User: The target is a bacterial DNA-binding transcriptional regulator of the MarR family: MSKNACMQTIVQIRKLSRFLDKYSKHLDKQYHVTLPQMLCLYEITSRSSMNLTELTKSVNLNNSALTGIVDRLESKGFVKRVKKDADRRTIYLEATEEGISYTAQLMRQMEDDCFFDKDKLSPADLQNILNTLDIIINSLDPDIKKIELE

The starting design is a 67-residue minibinder: SARDAFFELMALALDDDVDDAYIRARAEELLREFPGEEDREVVERGLRNALIIARARRRRRRRRRRR

This is the structural model for those sequences.
């Protein structure tokens, strides 16, 4: 095992994180949606009903950041806040008809405009990458995972 | 996964050469692949959304032809 395995892993992950920030700016410029907005639409559209707390867990963002994203999606007419008869205190999130159509178009475009060069990655390479990412995510220190981000 | 199937069905609706019967047939195949009750609900919701998209697109094409 490399003596510097921890630091080397941190360096590589940071390179990817910085690239995703650039990818998010690219999406914003081309499609007027940031990556966090796209992830929220993906989760809200693919589930039957979802409250803000569930969305926070699904996209791993704090409530403050998500409230702002949801406000913008609602103002664009893609998402609506709904109170259910059985649980009037909880606000649920649902995609509108326009939001459903918009999300379908985004997912199609994302397959054509993904952040990595598909000519350089085989389907087997992609599966290996996903498996490795699962190992990393499942190996994260639970005490550090509990820290809230601002 | 059932979520992958959900978005596959929605993507079919974006193809103007694909009719509702094809989308329904594909959904039937996917329901056999994902027999769990929770997974079936996800696939069925994908079918409903796909048909909504397909019908909205046909309405827009009819309006453009009448211009």
């Amino acid at each position: 095992m490399s003596k510097n395995a921890c630091m080397q892993t941190i360096v590589q992950i940071r390179k990817l994180s910085r690239f995703l920030d650039k990818y998010s700016k690219h999406l914003d410029k081309q499609y007027h949606v940031t990556l966090p907005q796209m992830l929220c639409l993906y989760e809200i559209t693919s589930r039957s009903s979802m409250n803000l707390t569930e969305l926070t867990k699904s996209v791993n963002l704090n409530n403050s950041a998500l409230t702002g994203i949801v406000d913008r999606l609602e103002s664009k007419g893609f998402v609506k806040r709904v109170k259910k008869d059985a649980d009037r205190r909880t606000i649920y999130l649902e995609a509108t008809e326009e939001g459903i159509s918009y999300t379908a178009q985004l997912m199609r475009q994302m397959e054509d405009d993904c952040f990595f060069d598909k000519d350089k990655l085989s389907p087997a390479d992609l599966q290996n990458i996903l498996n490795t990412l699962d190992i990393i995510i499942n190996s994260l220190d639970p005490d550090i995972k509990k820290i809230e981000l601002e | 996964s059932a979520r992958d199937a959900f978005f596959e069905l929605m993507a079919l609706a974006l193809d103007d050469d694909v009719d509702d019967a094809y989308i329904r047939a594909r959904a039937e195949e996917l329901l056999r692949e994902f027999p769990g009750e929770e997974d079936r609900e996800v696939v069925e919701r994908g079918l409903r959304n796909a048909l909504i998209i397909a019908r909205a697109r046909r309405r827009r094409r009819r309006r453009r032809r009448r211009r």

Where do they meet?

Advisor: The site is mostly helical and spans the target's Y42 to S48 and E97 to E111. On binder helix 1, R3 forms a salt bridge with target E43, while F6, F7, M10 and L14 cover a surface running from target Y42 and T45 across to M107 and R108. On binder helix 3, R45 meets target S46 and the adjoining loop, and N49, I52 and I53 lie along target E97, I100 and S101. All structures and binding outcomes here are computed, not measured.

User: The first trial is R45A in the binder. What happens?

Advisor: Predicted binding is about the same. The arginine hydrogen-bonds to the backbone of target S46 and rests against R47 and S48, whereas alanine only grazes S46. Those contacts seem to add little overall. The starting design remains the incumbent, the best so far.

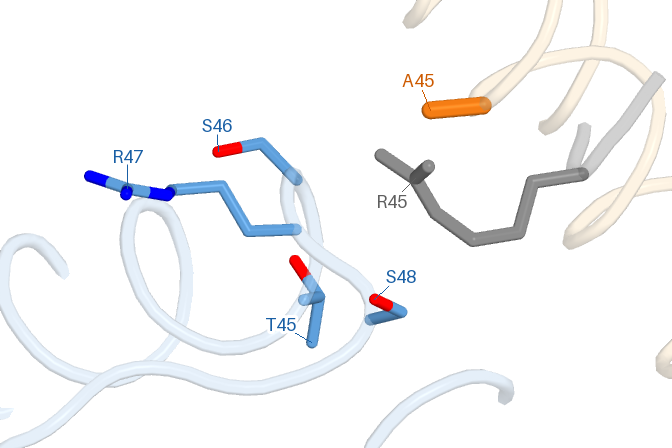
R45A near target T45, S46, R47 and S48, with the old side chain gray, the new one orange and target residues blue. These views use one predicted model apiece and draw its polar contacts as dashes; the description keeps to bonds found in a majority of the models.

User: What about R3F+F7M?

Advisor: The pair scores below the incumbent and is dropped. The variant has no reliable placement, so its contacts are unknown. Phenylalanine cannot reproduce R3's salt bridge to target E43 or its hydrogen bond to S46, and methionine replaces a rigid ring lying against target Y42, S46, T103 and M107. Either change could be responsible.

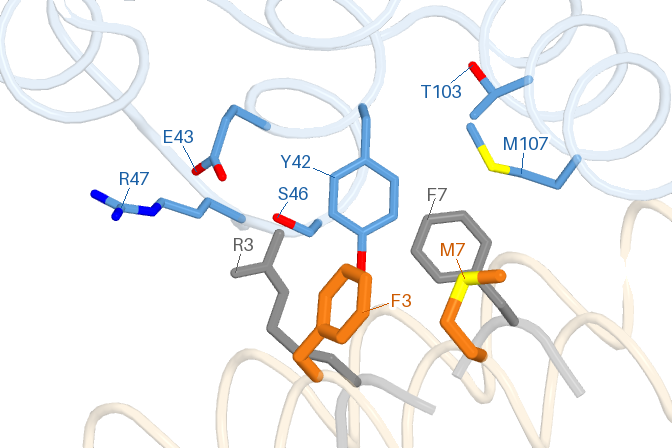
R3F+F7M with target Y42, E43, S46, R47, T103 and M107.

User: And A56I+R61Q?

Advisor: Predicted affinity rises sharply, making this the incumbent. On helix 3, A56 has no lasting contact with the target, but the larger isoleucine reaches its E97 and S101. Binder R55 also gains a salt bridge to target E97, and binder I53 touches target A104. Position 61 stays clear of the target as either residue. Added packing from I56 is a plausible cause, though neither mutation is tested alone.

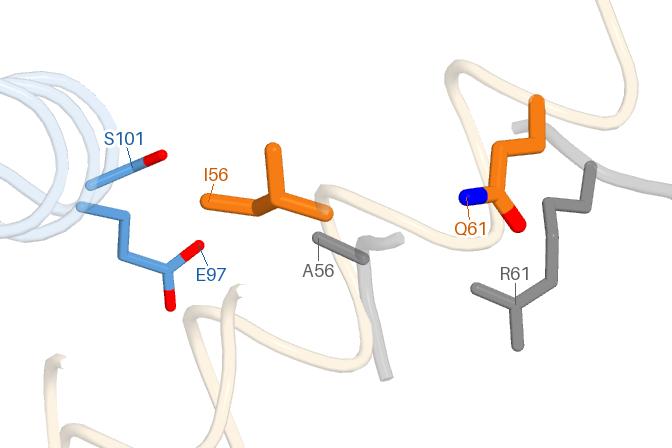
A56I+R61Q with target E97 and S101.

User: How does N49R do?

Advisor: Computed binding goes down, so N49 stays. Arginine keeps the asparagine's contact with target I100 and adds hydrogen bonds to the backbone of T45 and R47, while binder I53 loses touch with target S101. Burying a charge near the target's own R47 may cost more than the new bonds repay.

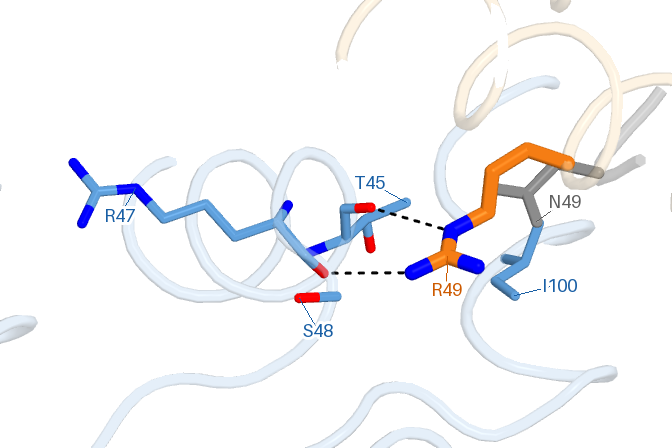
N49R with target T45, R47, S48 and I100.

User: What does N49F do at the same position?

Advisor: It scores about level with the incumbent and is not kept. The ring lies against target T45 as well as I100. Binder I53 again loses target S101, so that loss alone is unlikely to explain the arginine result. Position 49 appears to accept neutral bulk without profiting from it.

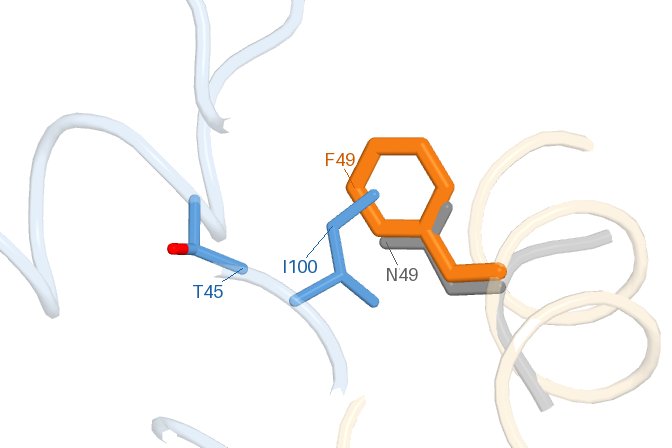
N49F with target T45 and I100.

User: How does F7T+I52F fare?

Advisor: Predicted binding is far weaker, and the pair is discarded. No trustworthy arrangement of the complex emerges. Small, polar threonine probably cannot cover target Y42, S46 and M107 as F7 does, and a ring at binder position 52 may crowd target E97. Both trials that replace F7 lose ground, but each includes a second mutation.

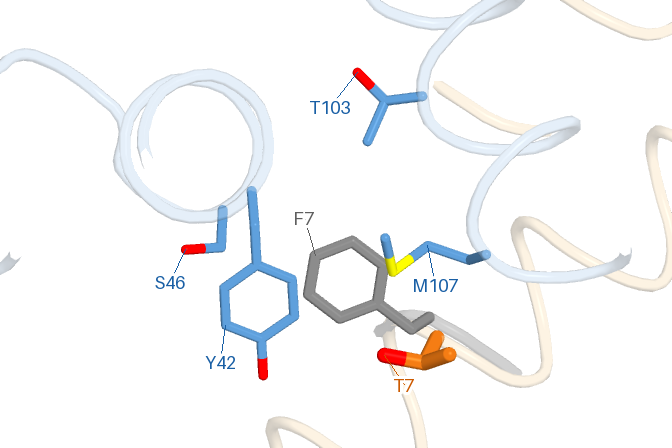
F7T, with the variant laid onto the earlier design's pose, beside target Y42, S46, T103 and M107.

User: What comes of R45E?

Advisor: It is predicted to impair binding, so R45 stays. Glutamate still touches target S48 but lacks the hydrogen bond to the S46 backbone. Alanine gives up that bond at no evident cost, which points toward the negative charge itself. An acid may be poorly accommodated beside backbone carbonyl oxygens.

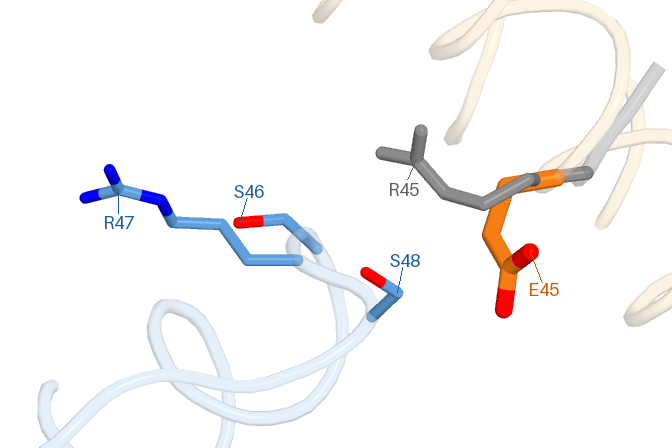
R45E with target S46, R47 and S48.

User: What does F6Y do?

Advisor: Predicted affinity falls steeply, and the incumbent stands. F6, on helix 1, sits against target T45 and S46, while the tyrosine variant cannot be positioned with any certainty. The only addition is a hydroxyl, which suggests that this spot has little room for a longer, more polar ring.

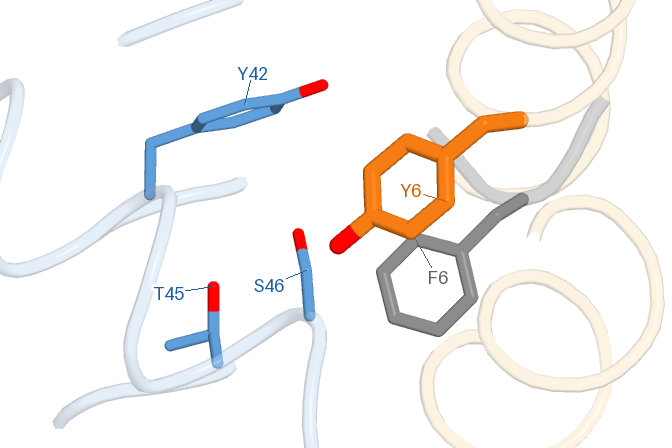
F6Y with target Y42, T45 and S46.

User: How about A11I?

Advisor: Computed binding goes up, and I11 joins the incumbent. Alanine at this helix 1 position only brushes target R108, whereas isoleucine nestles against both M107 and R108. Methionine and the hydrocarbon stem of arginine offer nonpolar surface, and covering it likely outweighs the contact that binder I53 loses with target A104.

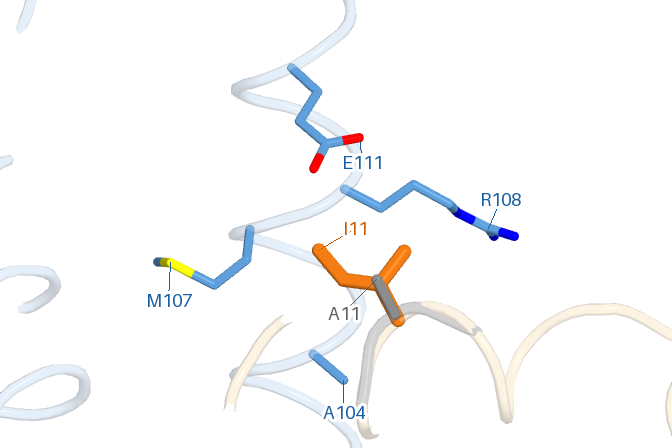
A11I with target A104, M107, R108 and E111.

User: What is the outcome for F6Y+I52L?

Advisor: It scores far below the incumbent and is set aside. Y6 keeps the contacts with target T45 and S46 and adds a hydrogen bond to the T45 backbone, while L52 meets target E97 as isoleucine does. However, binder M10 loses target T45 and binder I53 loses target S101, hinting at a shifted fit. Given its result alone, tyrosine is the likelier cause, and the effect of I52L is unresolved.

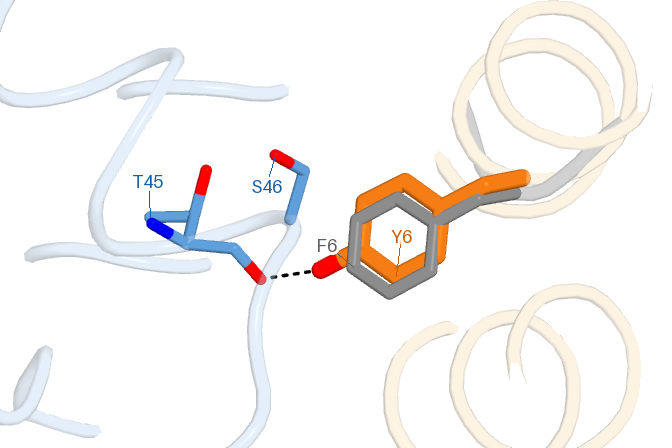
F6Y, from the F6Y+I52L variant, with target T45 and S46.

User: And F6L?

Advisor: Predicted binding is stronger, so this becomes the incumbent. Leucine keeps the contact with target S46 and gives up T45. Meanwhile binder N49 gains a hydrogen bond to the backbone of target T45, and binder R45 settles against target S46 and R47. A smaller side chain may let these neighbors seat better, which also fits the results for the larger tyrosine.

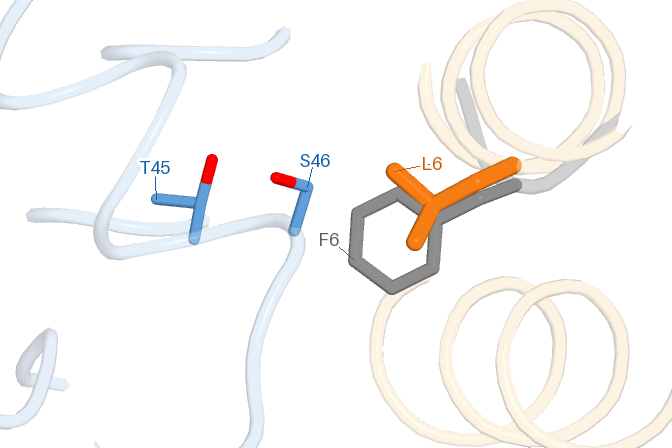
F6L with target T45 and S46.

User: What happens with I53M?

Advisor: Computed binding goes down a long way, and I53 is retained. Methionine preserves isoleucine's contacts with target I100 and S101 and even adds A104, so the contacts do not explain the drop. Perhaps a long, flexible chain suits this spot in the middle of helix 3's contact face less well than a compact, branched one.

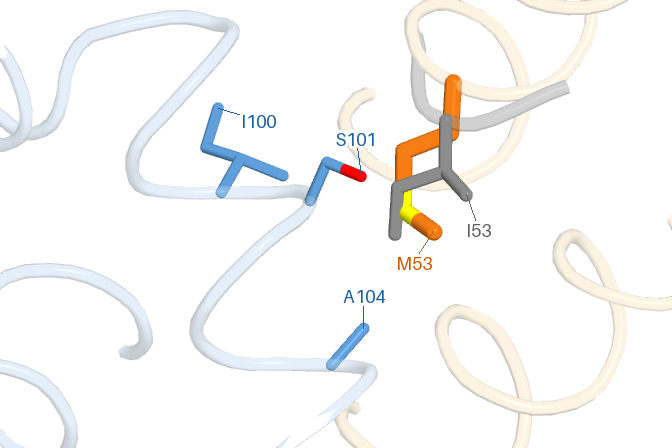
I53M with target I100, S101 and A104.

User: What about R67Q?

Advisor: Predicted affinity holds steady, and the mutation is not adopted. This is the binder's last residue, in a loop beyond helix 3, and neither side chain engages the target. Its charge appears unimportant to the interface.

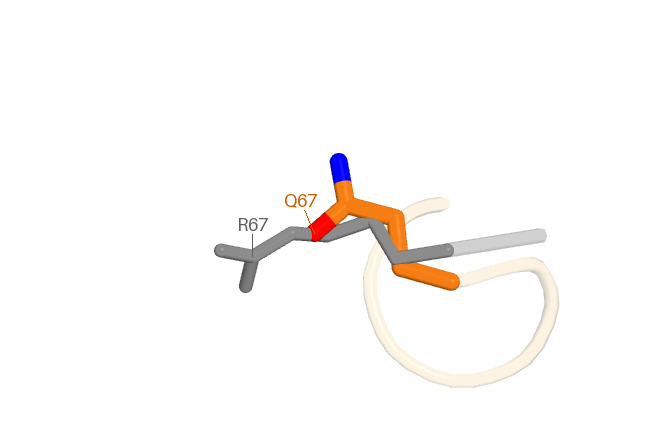
R67Q, with no target residue close enough to be drawn.

User: How does I53V compare?

Advisor: It scores about the same as the incumbent, which stays. Valine keeps target I100 and trades S101 for A104, while binder I56 picks up target S101. Like isoleucine, valine branches close to the backbone, and that shared shape may be why it is tolerated where methionine is not.

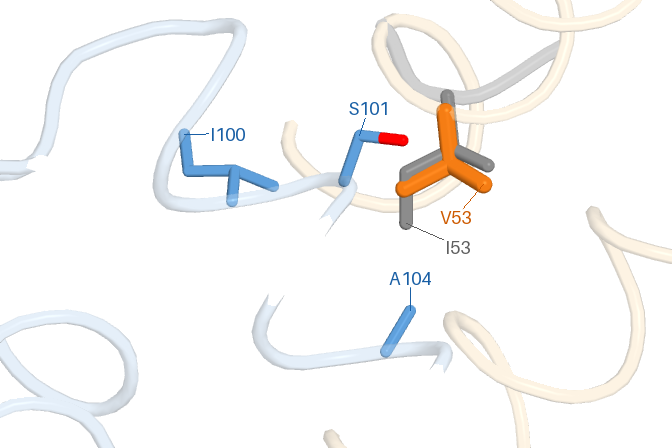
I53V with target I100, S101 and A104.

User: And F34Y+I53V?

Advisor: Computed binding is essentially unchanged, so neither mutation is carried forward. Position 34 lies in a binder loop and has no persistent target contact with either ring. V53 again meets target I100 and A104, with binder I56 covering target S101. The match with I53V alone suggests that F34Y adds little.

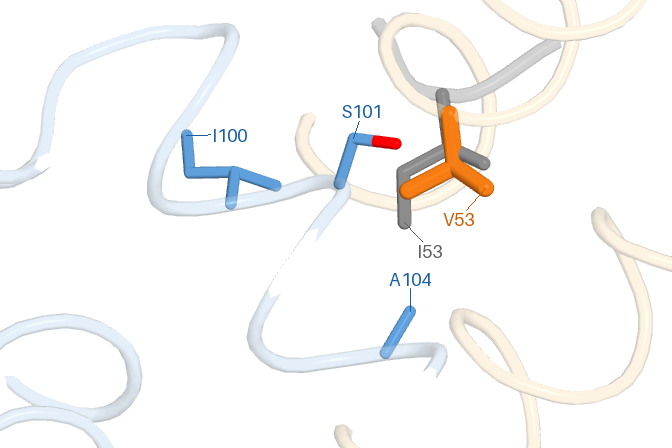
I53V, from the F34Y+I53V variant, with target I100, S101 and A104.

User: What does R63A+R67Q do?

Advisor: Predicted binding stays where it is, and so does the incumbent. Position 63, late in helix 3, and position 67 are out of contact with the target before and after. Removing both positive charges from this end of the binder has no evident effect.

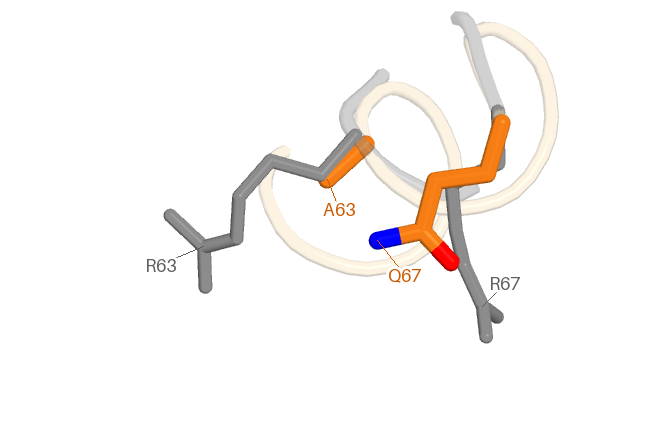
R63A+R67Q, with no target residue close enough to be drawn.

User: Which design is best overall?

Advisor: The one carrying F6L+A11I+A56I+R61Q, which scores far above the start and has a confidently predicted interface. Its sequence is: SARDALFELMILALDDDVDDAYIRARAEELLREFPGEEDREVVERGLRNALIIARIRRRRQRRRRRR

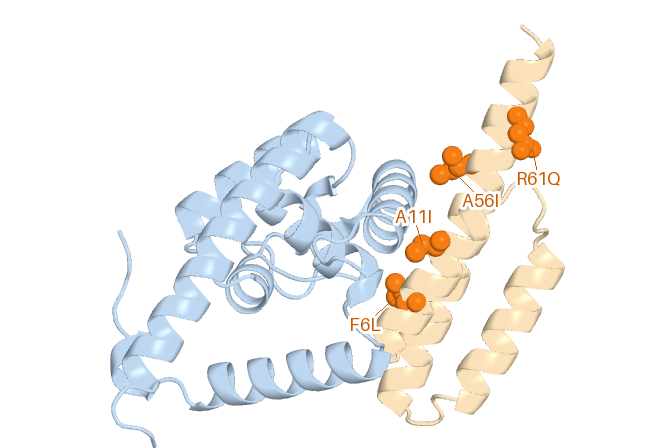
The whole final complex, with the target pale blue, the binder pale orange and side chains that differ from the start as orange spheres.

User: So what does this target want from a binder?

Advisor: The predictions favor two helices presenting well-fitted nonpolar side chains, with charged partners at the edges. On binder helix 1, leucine is preferred at position 6, beside target S46, and isoleucine at 11, against target M107 and R108. Binder F7 covers target Y42, S46 and M107, and seems worth keeping, though it is never changed alone. Binder M10 and L14, both untested, continue the surface from target I100 to R108.

On binder helix 3, position 53 favors compact, branched isoleucine or valine over target I100. I52 and I56 lie against target E97, with I56 arriving as part of the pair behind the largest predicted gain. Position 49 accepts asparagine or phenylalanine, and 45 accepts arginine or alanine. Around this core, binder R3, R55 and R60 form salt bridges with target E43, E97 and E98, respectively, although their individual worth is not established.

The predictions argue against binder tyrosine at 6, glutamate at 45, arginine at 49 and methionine at 53, while changes at 34, 63 and 67 make little difference. Several disfavored variants add a hydrogen bond or contact, so on this surface a side chain's size, shape and charge appear to matter more than how much it touches.